# Designing a minibinder for ribosomal RNA small subunit methyltransferase G

The target is ribosomal RNA small subunit methyltransferase G from Rhodobacterales.

Target sequence: MRGVSRETSERLAAYQALVKKWNPRINLIARSTLDQIYDRHIRDSAQLVDMVGLNSGAWADIGSGGGFPGLVAAILRANQPISFSLIESDQRKATFLRACARELALPNVQVHAARIEALKPAAADIVSARALAPLPDLMSYVHRHMKPDGAAWLLKGESWQSEVQDAKVDWRFDFDAHPSQTHDGAAILRITNLSHV

Starting binder sequence: MSKYDDDDDDDYEDEEDEDEEDDDEDEGGEEEEFTKEEIEVIFEAFREDLEAGDPEGIGQLLKLIKSFNADELEEFLELFAEYLEKKARRR

Here is the predicted structure of the unmutated complex.
């Protein structure tokens, strides 16, 4: 992990312990990765967070699940004036995220137990997601919650190139692709200027 | 209309596409108990579903309660009993 403060390191360790504790009950991550939470989930999210240039404003994480990348971002950016909205429709997973925000003392995190399309638009400067849906389907959620001049930061797997081409059928957007340093063939996509064709 | 709840990690191998279908054969290790504070967070998260009789929310709560050990269930039931006592005093 990048050179982080002691407080941030302690929060990340506590978060890992919470994921490990709750996962047998609510299936936050694949059981086979429980011994690898840091390398498979936290480092993966942290590489995205390092690229995001937001210093203040609103960050919405859609389909937040176990908090990857949204809760990791809130931990790493806890000393910045950024409000985090974590959107998760599974009430059990949303409960976990609320327990994390409380235990980790993250007062700038708000959890919404709601379907992405049903929640009032977040008007966020940053929208993030990890593999929530194929990109063509994901674009409507991103468009709903992102400010017109905002950016989406999306963790995508090995199929990201074909998904970008598929999304261009119904969506106009600019994108930058950054190779993942944790998953061969995966990419982090930055999406801007998103509009429906 | 899009269907986003089923596609959490489209290219990652985290296997979150279904509820714990393969969990019956996992290790025999001891699960760490929920603290009293965590049981309170769980109860409060589902309190409105209980009040409204919302079958989806209640169903999700029951799935979680099935994972409770006896101490966790007792703590939860104490909170539920307090809730029912308060509700019984309504006009």
């Amino acid at each position: 992990m990048r050179g982080v403060s002691r407080e941030t390191s302690e929060r990340l360790a506590a978060y890992q312990a919470l994921v490990k504790k709750w996962n047998p009950r609510i299936n936050l991550i694949a059981r086979s990765t429980l011994d690898q939470i840091y390398d498979r989930h936290i480092r993966d999210s942290a590489q995205l967070v390092d690229m995001v240039g937001l210093n203040s404003g609103a960050w919405a994480d859609i389909g937040s699940g176990g908090g990857f990348p949204g809760l990791v971002a809130a931990i790493l950016r806890a000393n910045q004036p950024i409000s985090f909205s974590l959107i998760e429709s599974d009430q059990r997973k949303a409960t976990f995220l609320r327990a994390c925000a409380r235990e980790l003392a993250l007062p700038n995190v708000q959890v919404h137990a709601a379907r992405i399309e049903a929640l009032k638009p977040a008007a966020a400067d940053i929208v993030s997601a990890r593999a929530l849906a194929p990109l063509p389907d994901l674009m409507s959620y991103v468009h709903r919650h992102m400010k017109p001049d905002g950016a989406a930061w999306l963790l995508k797997g090995e199929s990201w190139q074909s998904e970008v081409q598929d999304a261009k059928v119904d969506w106009r957007f600019d994108f930058d692709a950054h190779p993942s340093q944790t998953h061969d063939g995966a990419a982090i996509l930055r999406i801007t200027n998103l509009s429906h064709v | 209309m899009s269907k986003y709840d089923d596609d959490d990690d489209d290219d990652y191998e985290d296997e979150e596409d279904e509820d714990e279908e393969d969990d019956d054969e996992d290790e025999g290790g001891e699960e760490e108990e929920f603290t009293k504070e965590e049981i309170e967070v769980i109860f409060e998260a589902f309190r409105e579903d209980l009040e409204a009789g919302d079958p989806e929310g209640i169903g999700q709560l029951l799935k979680l309660i099935k994972s409770f050990n006896a101490d966790e269930l007792e703590e939860f039931l104490e909170l539920f009993a307090e809730y029912l006592e308060k509700k019984a005093r309504r006009r």

All structures and binding effects described here come from computation, not from experiment.

## Binder helix 4 and the loop before helix 3

The first variant carries the binder mutations D14E and Q60R, and predicted binding is reduced relative to the reference, the best design so far (here, the starting sequence). In helix 4, Gln60 hydrogen-bonds to the backbone of target Gln91. With Arg60 the binder sits differently, and the new side chain meets target Ala17 and Glu103 instead. Position 14 has no steady contact in either form, so Q60R is the likelier cause.

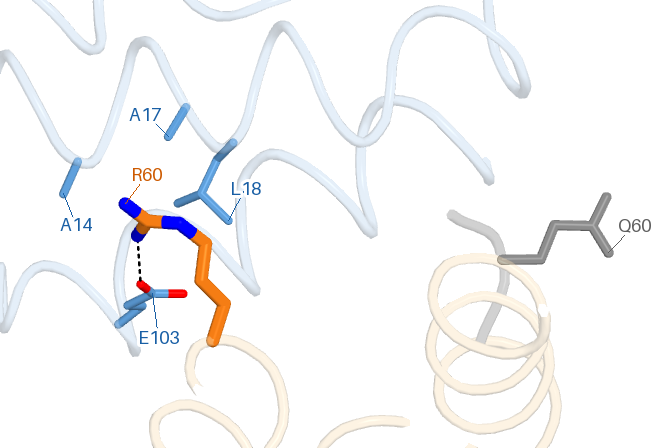
Q60R near target Ala17 and Glu103, with the old side chain in gray, the new one in orange and target residues in blue. Throughout, dashed lines are the polar contacts of just the one model drawn; only those that persist from model to model count as bonds in the text.

Combining D14S with F34M is predicted to destabilize the complex greatly. The binder's loop residue Phe34 rests against target Trp22 and Arg25, both good partners for an aromatic ring. Methionine is hydrophobic but has no rigid, flat face, which may explain why the variant cannot be placed reliably on the target.

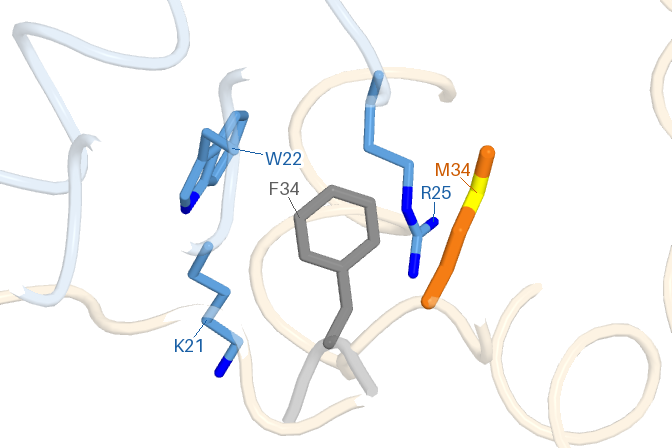
F34M overlaid beside target Lys21, Trp22 and Arg25.

With D26Q and F34K, the modelled interface deteriorates sharply. Asp26, in binder helix 2, has no lasting contact to lose. Lys34, however, removes the ring and would bring positive charge toward target Arg25, a plausible reason why no dependable binding mode emerges.

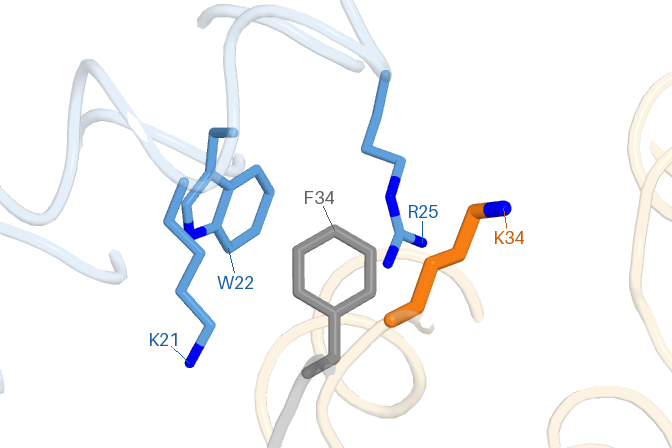
F34K overlaid beside target Lys21, Trp22 and Arg25.

When F34K is paired with E16Q in helix 1, predicted binding is again greatly reduced. Binder Glu16 has no steady partner in the reference, and the variant's placement is uncertain. Every Phe34 replacement tried has a similar result despite different accompanying mutations, suggesting that the ring matters.

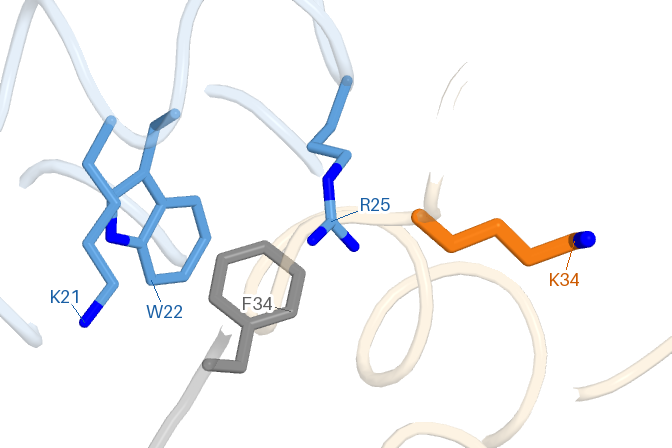
F34K, from the variant with E16Q, near target Lys21, Trp22 and Arg25.

## The helices facing target Arg25 and Gln91

L64V and E72Q together make the modelled interface deteriorate severely. In the reference, Leu64 of helix 4 grazes target Arg25, Ile26 and Arg92, while Glu72 of helix 5 forms a salt bridge with that same Arg25. Valine has less reach and glutamine has no charge, so either could account for the variant's poorly defined complex.

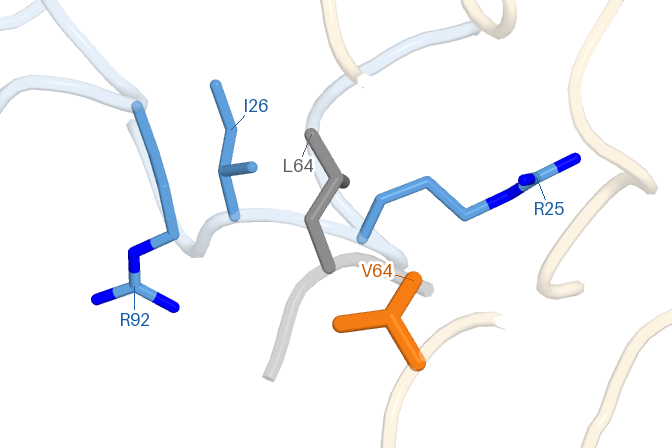
L64V overlaid among target Arg25, Ile26 and Arg92.

The pair S2N and A45L is predicted to destabilize the complex strongly. Binder Ser2 has no steady contact, but Ala45 in helix 3 lies against target Thr95 and hydrogen-bonds through its backbone to target Gln91. Such a close approach probably leaves too little room for leucine, although the variant yields no reliable structure to confirm this.

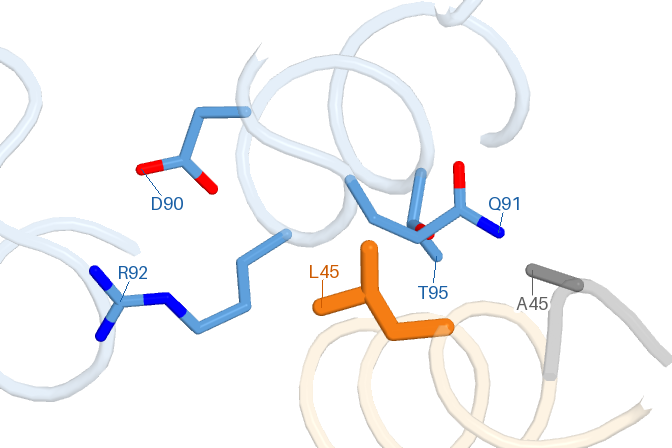
A45L overlaid near target Gln91, Arg92 and Thr95.

Predicted binding is reduced by E32Y with Q60Y. Binder loop residue Glu32 forms a salt bridge with target Lys21 that tyrosine cannot make, and a bulky ring at position 60 may disturb the hydrogen bond to target Gln91. With the variant's placement in doubt, both explanations are tentative.

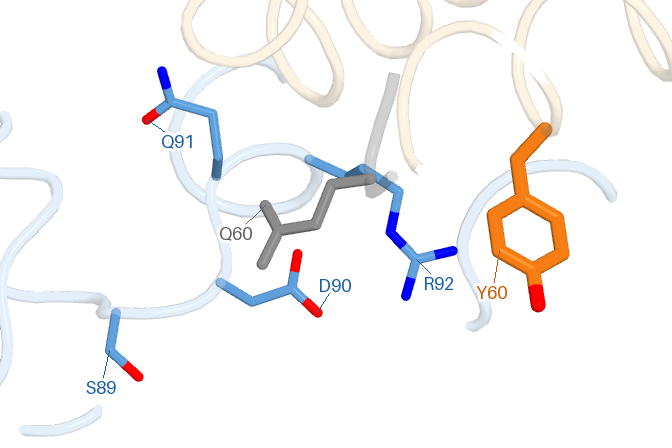
Q60Y overlaid near target Ser89, Asp90, Gln91 and Arg92.

For T35Y with L64R, predicted binding is greatly reduced. Binder loop residue Thr35 only brushes target Lys21, and Leu64 lies near target Arg25 and Arg92. Charge repulsion from Arg64, or crowding by Tyr35, could explain why no convincing arrangement is found. The starting design remains the reference.

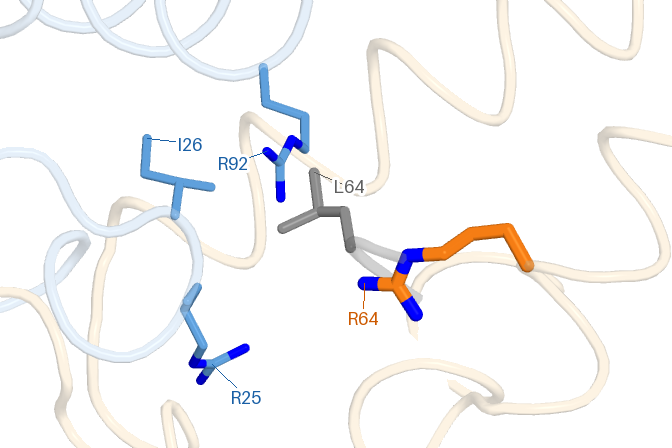
L64R overlaid among target Arg25, Ile26 and Arg92.

## The binder's acidic N-terminal region and the start of helix 3

With D9Y and E78K, the modelled interface improves greatly. Binder loop residue Asp9 has no steady contact, whereas Tyr9 hydrogen-bonds to target Asp44 and packs against a patch that includes target Arg130, Leu155 and His183. Tyrosine suits this mixed surface by offering both a ring and a hydroxyl. The binder also shifts, and its Glu40 gains a salt bridge with target Arg102. Position 78, in helix 5, has no steady partner before or after, but its charge reversal may contribute. Both mutations enter the reference.

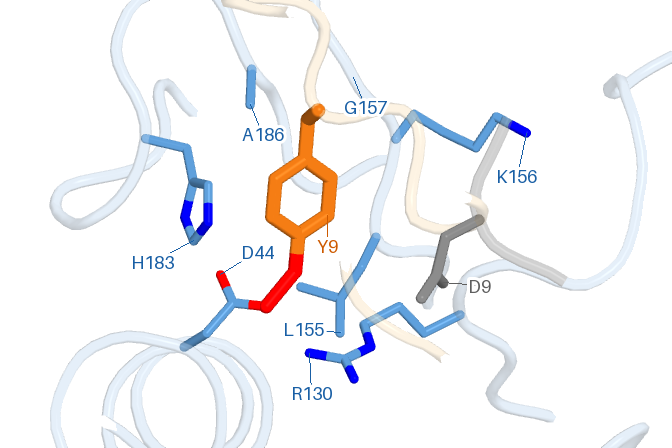
D9Y with target residues including Asp44, Arg130, Leu155 and His183.

E16S and E37Q leave predicted binding essentially unchanged. Binder position 16 only skims target Ala30 as either residue, and Gln37 in helix 3 packs against target Arg102 as Glu37 does. Neither charge appears essential. A shift brings binder Tyr12 onto target His183 without clear benefit, and the reference is retained.

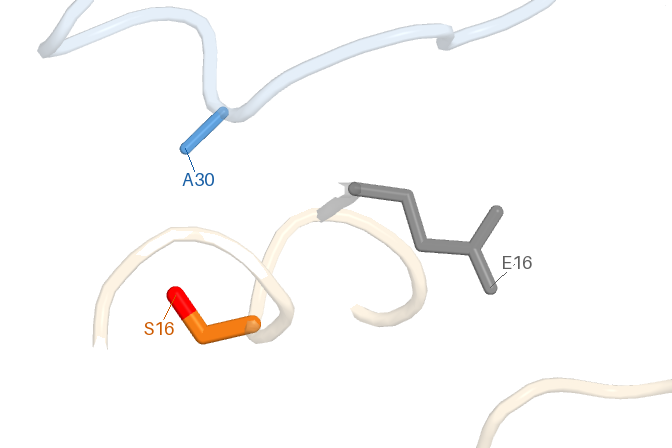
E16S beside target Ala30.

Introducing E31S and E32L is predicted to destabilize the complex severely. In the reference loop, Glu31 touches target Pro24 and pairs with target Arg25, while Glu32 lies along target Lys21 and makes a backbone hydrogen bond to that arginine. Removing both acids beside this basic patch may be why the variant has no well-defined placement.

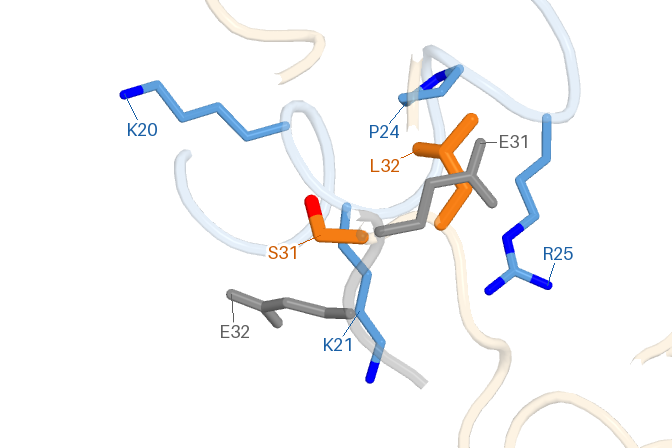
E31S and E32L overlaid near target Lys21, Pro24 and Arg25.

The modelled interface deteriorates with Y12K and E38D. Glu38 in binder helix 3 packs against target Lys21 and Trp22, forming a salt bridge with the first and a hydrogen bond with the second. Asp38, one methylene shorter, keeps only the salt bridge and remains near negatively charged target Glu103. In helix 1, Lys12 loses the tyrosine's packing against target Ala131 and Leu132, and the shifted binder gives up contacts with target Arg102. Either mutation could be responsible.

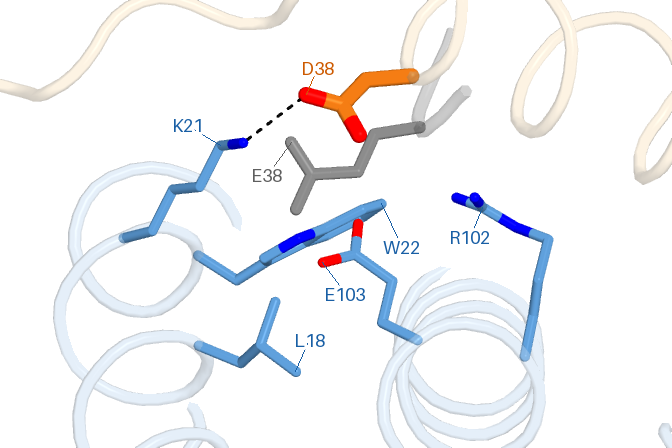
E38D among target Lys21, Trp22, Arg102 and Glu103.

Predicted binding is about the same after D8N and D17V, which are not kept. Binder loop position 8 has no steady contact either way, and Val17 in helix 1 loses the aspartate's hydrogen bond to the backbone of target Arg31. Binder Tyr9 also sheds some packing, but new bonds from binder Ser2 and Tyr4 to target Arg115 and Ile116 may compensate.

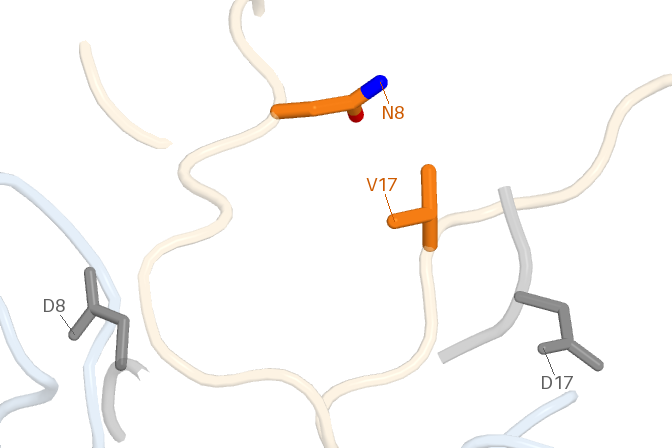
D8N and D17V, with no target residue close enough to draw.

Y9W with E72H greatly reduces predicted binding. Tryptophan is larger than binder Tyr9 and lacks its hydroxyl, the likely link to target Asp44. Histidine cannot supply the negative charge that binder Glu72 presents to target Arg25. No trustworthy structure separates these effects, though both variants lacking Glu72 fare very poorly.

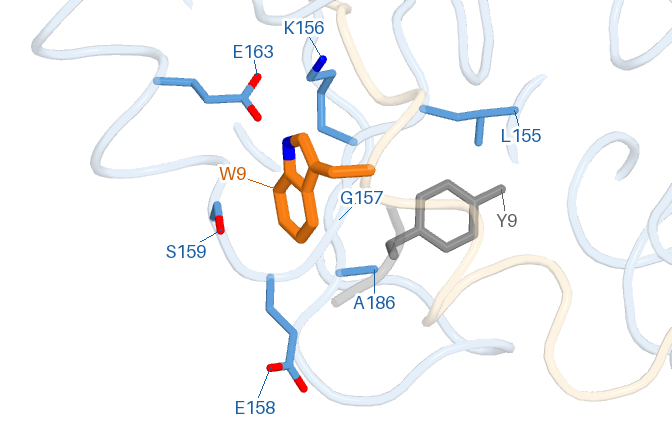
Y9W overlaid near target Leu155, Lys156, Gly157 and Ala186.

## Around target Pro24, Arg25 and Ser89

Together, E31L and S67T are predicted to stabilize the complex. Binder Leu31 trades a salt bridge with target Arg25 for packing against it, while still touching target Pro24. In helix 4, Thr67 keeps the serine's packing and backbone hydrogen bond to target Arg25 and adds another hydrogen bond to it. Leucine plausibly suits the nonpolar parts of proline and arginine, and threonine's branching may orient its hydroxyl. The contacts of binder Tyr9 also rearrange. Credit cannot be divided, and both mutations are carried forward.

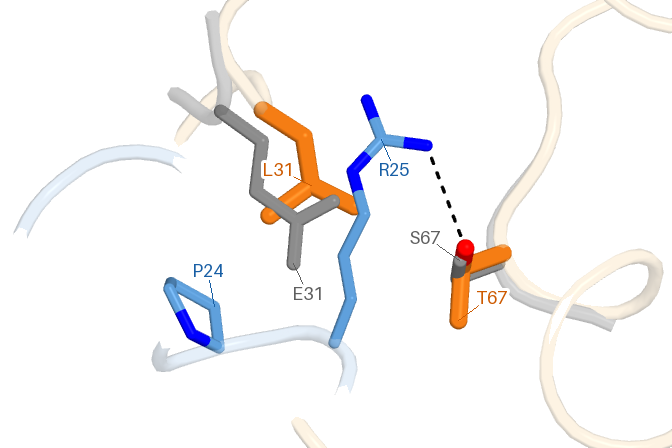
E31L and S67T beside target Pro24 and Arg25.

Adding E56R and L61S, both in helix 4, improves the modelled interface. Neither original residue has a steady contact, but Arg56 reaches the backbone of target Ser89 with a hydrogen bond, and Ser61 lightly touches target Gln91. Arginine's length and donor groups probably help. The gain may also come from the accompanying shift, in which binder Val41 and Glu44 engage target Arg102 and binder Gln60 meets target Asp90, although binder Tyr9 loses packing. This variant becomes the reference.

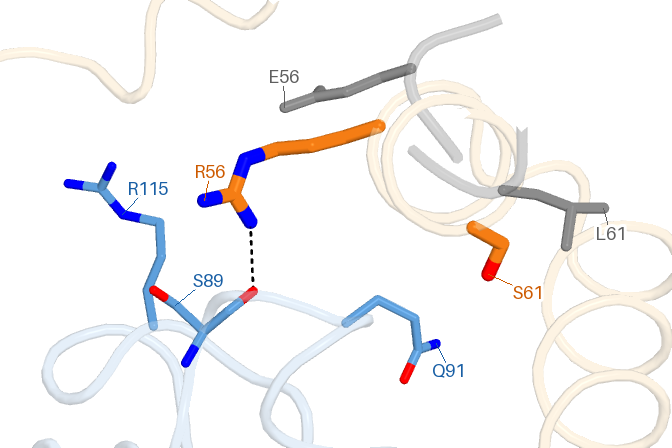
E56R and L61S near target Ser89, Gln91 and Arg115.

With E16D and E48S, predicted binding is effectively unchanged. Binder position 16 has no steady partner as either acid, and Ser48 in helix 3 loses only the glutamate's marginal contact with target Arg98. Both positions seem peripheral. Binder Tyr9 regains some packing while binder Asp10 approaches the like charge of target Glu163, and the reference stands.

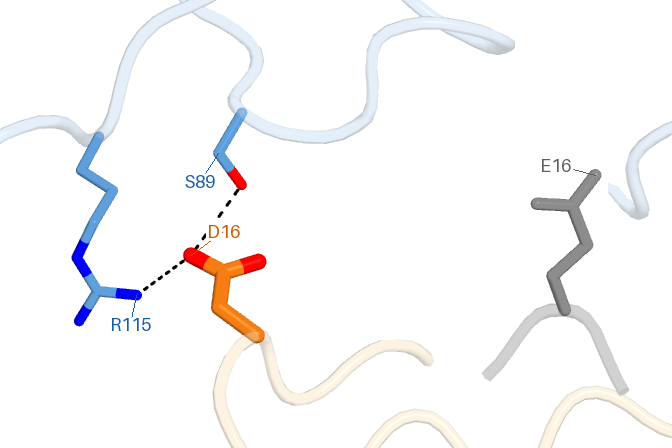
E16D with target Ser89 and Arg115.

## The interface as a whole

The best design carries D9Y, E31L, E56R, L61S, S67T and E78K. Its interface is modelled with confidence, and predicted binding is greatly improved over the start.

Final binder sequence: MSKYDDDDYDDYEDEEDEDEEDDDEDEGGELEEFTKEEIEVIFEAFREDLEAGDPRGIGQSLKLIKTFNADELEEFLKLFAEYLEKKARRR

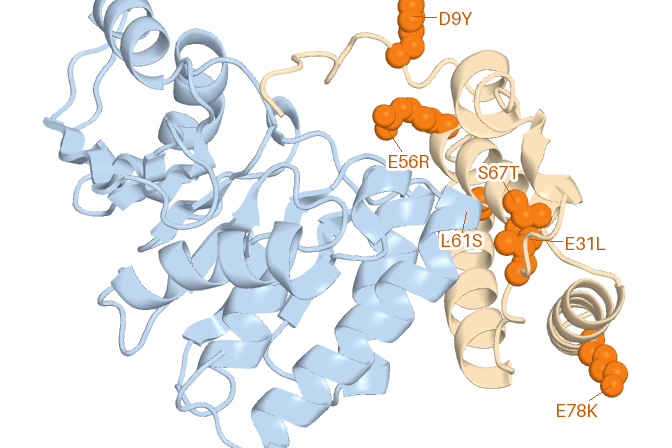
The final complex, with the target in pale blue, the binder in pale orange and mutated side chains as orange spheres.

Around target Lys21, Trp22 and Arg25, the predictions favor a binder that combines packing with acidic partners: aromatic Phe34, hydrophobic Ile42 and Leu64, and glutamates at 32, 38 and 72. Nonpolar Leu31 and hydrogen-bonding Thr67 are favored as a pair.

Along target Ser89 to Arg102, the preferred binder offers small Ala45, hydrophobic Val41, acidic Glu44, and hydrogen bonds from Asp49, Arg56 and Gln60. Binder Tyr9 arrives with Lys78 in the largest predicted gain, but it is not among the final steady contacts, so its lasting role is uncertain.

The predictions argue against replacing the binder's ring at 34, adding bulk at 45 or 60, shortening Glu38, neutralizing Glu32 or Glu72, and placing positive charge near target Arg25 and Arg92. Because every variant changes two residues, each of these preferences remains an inference.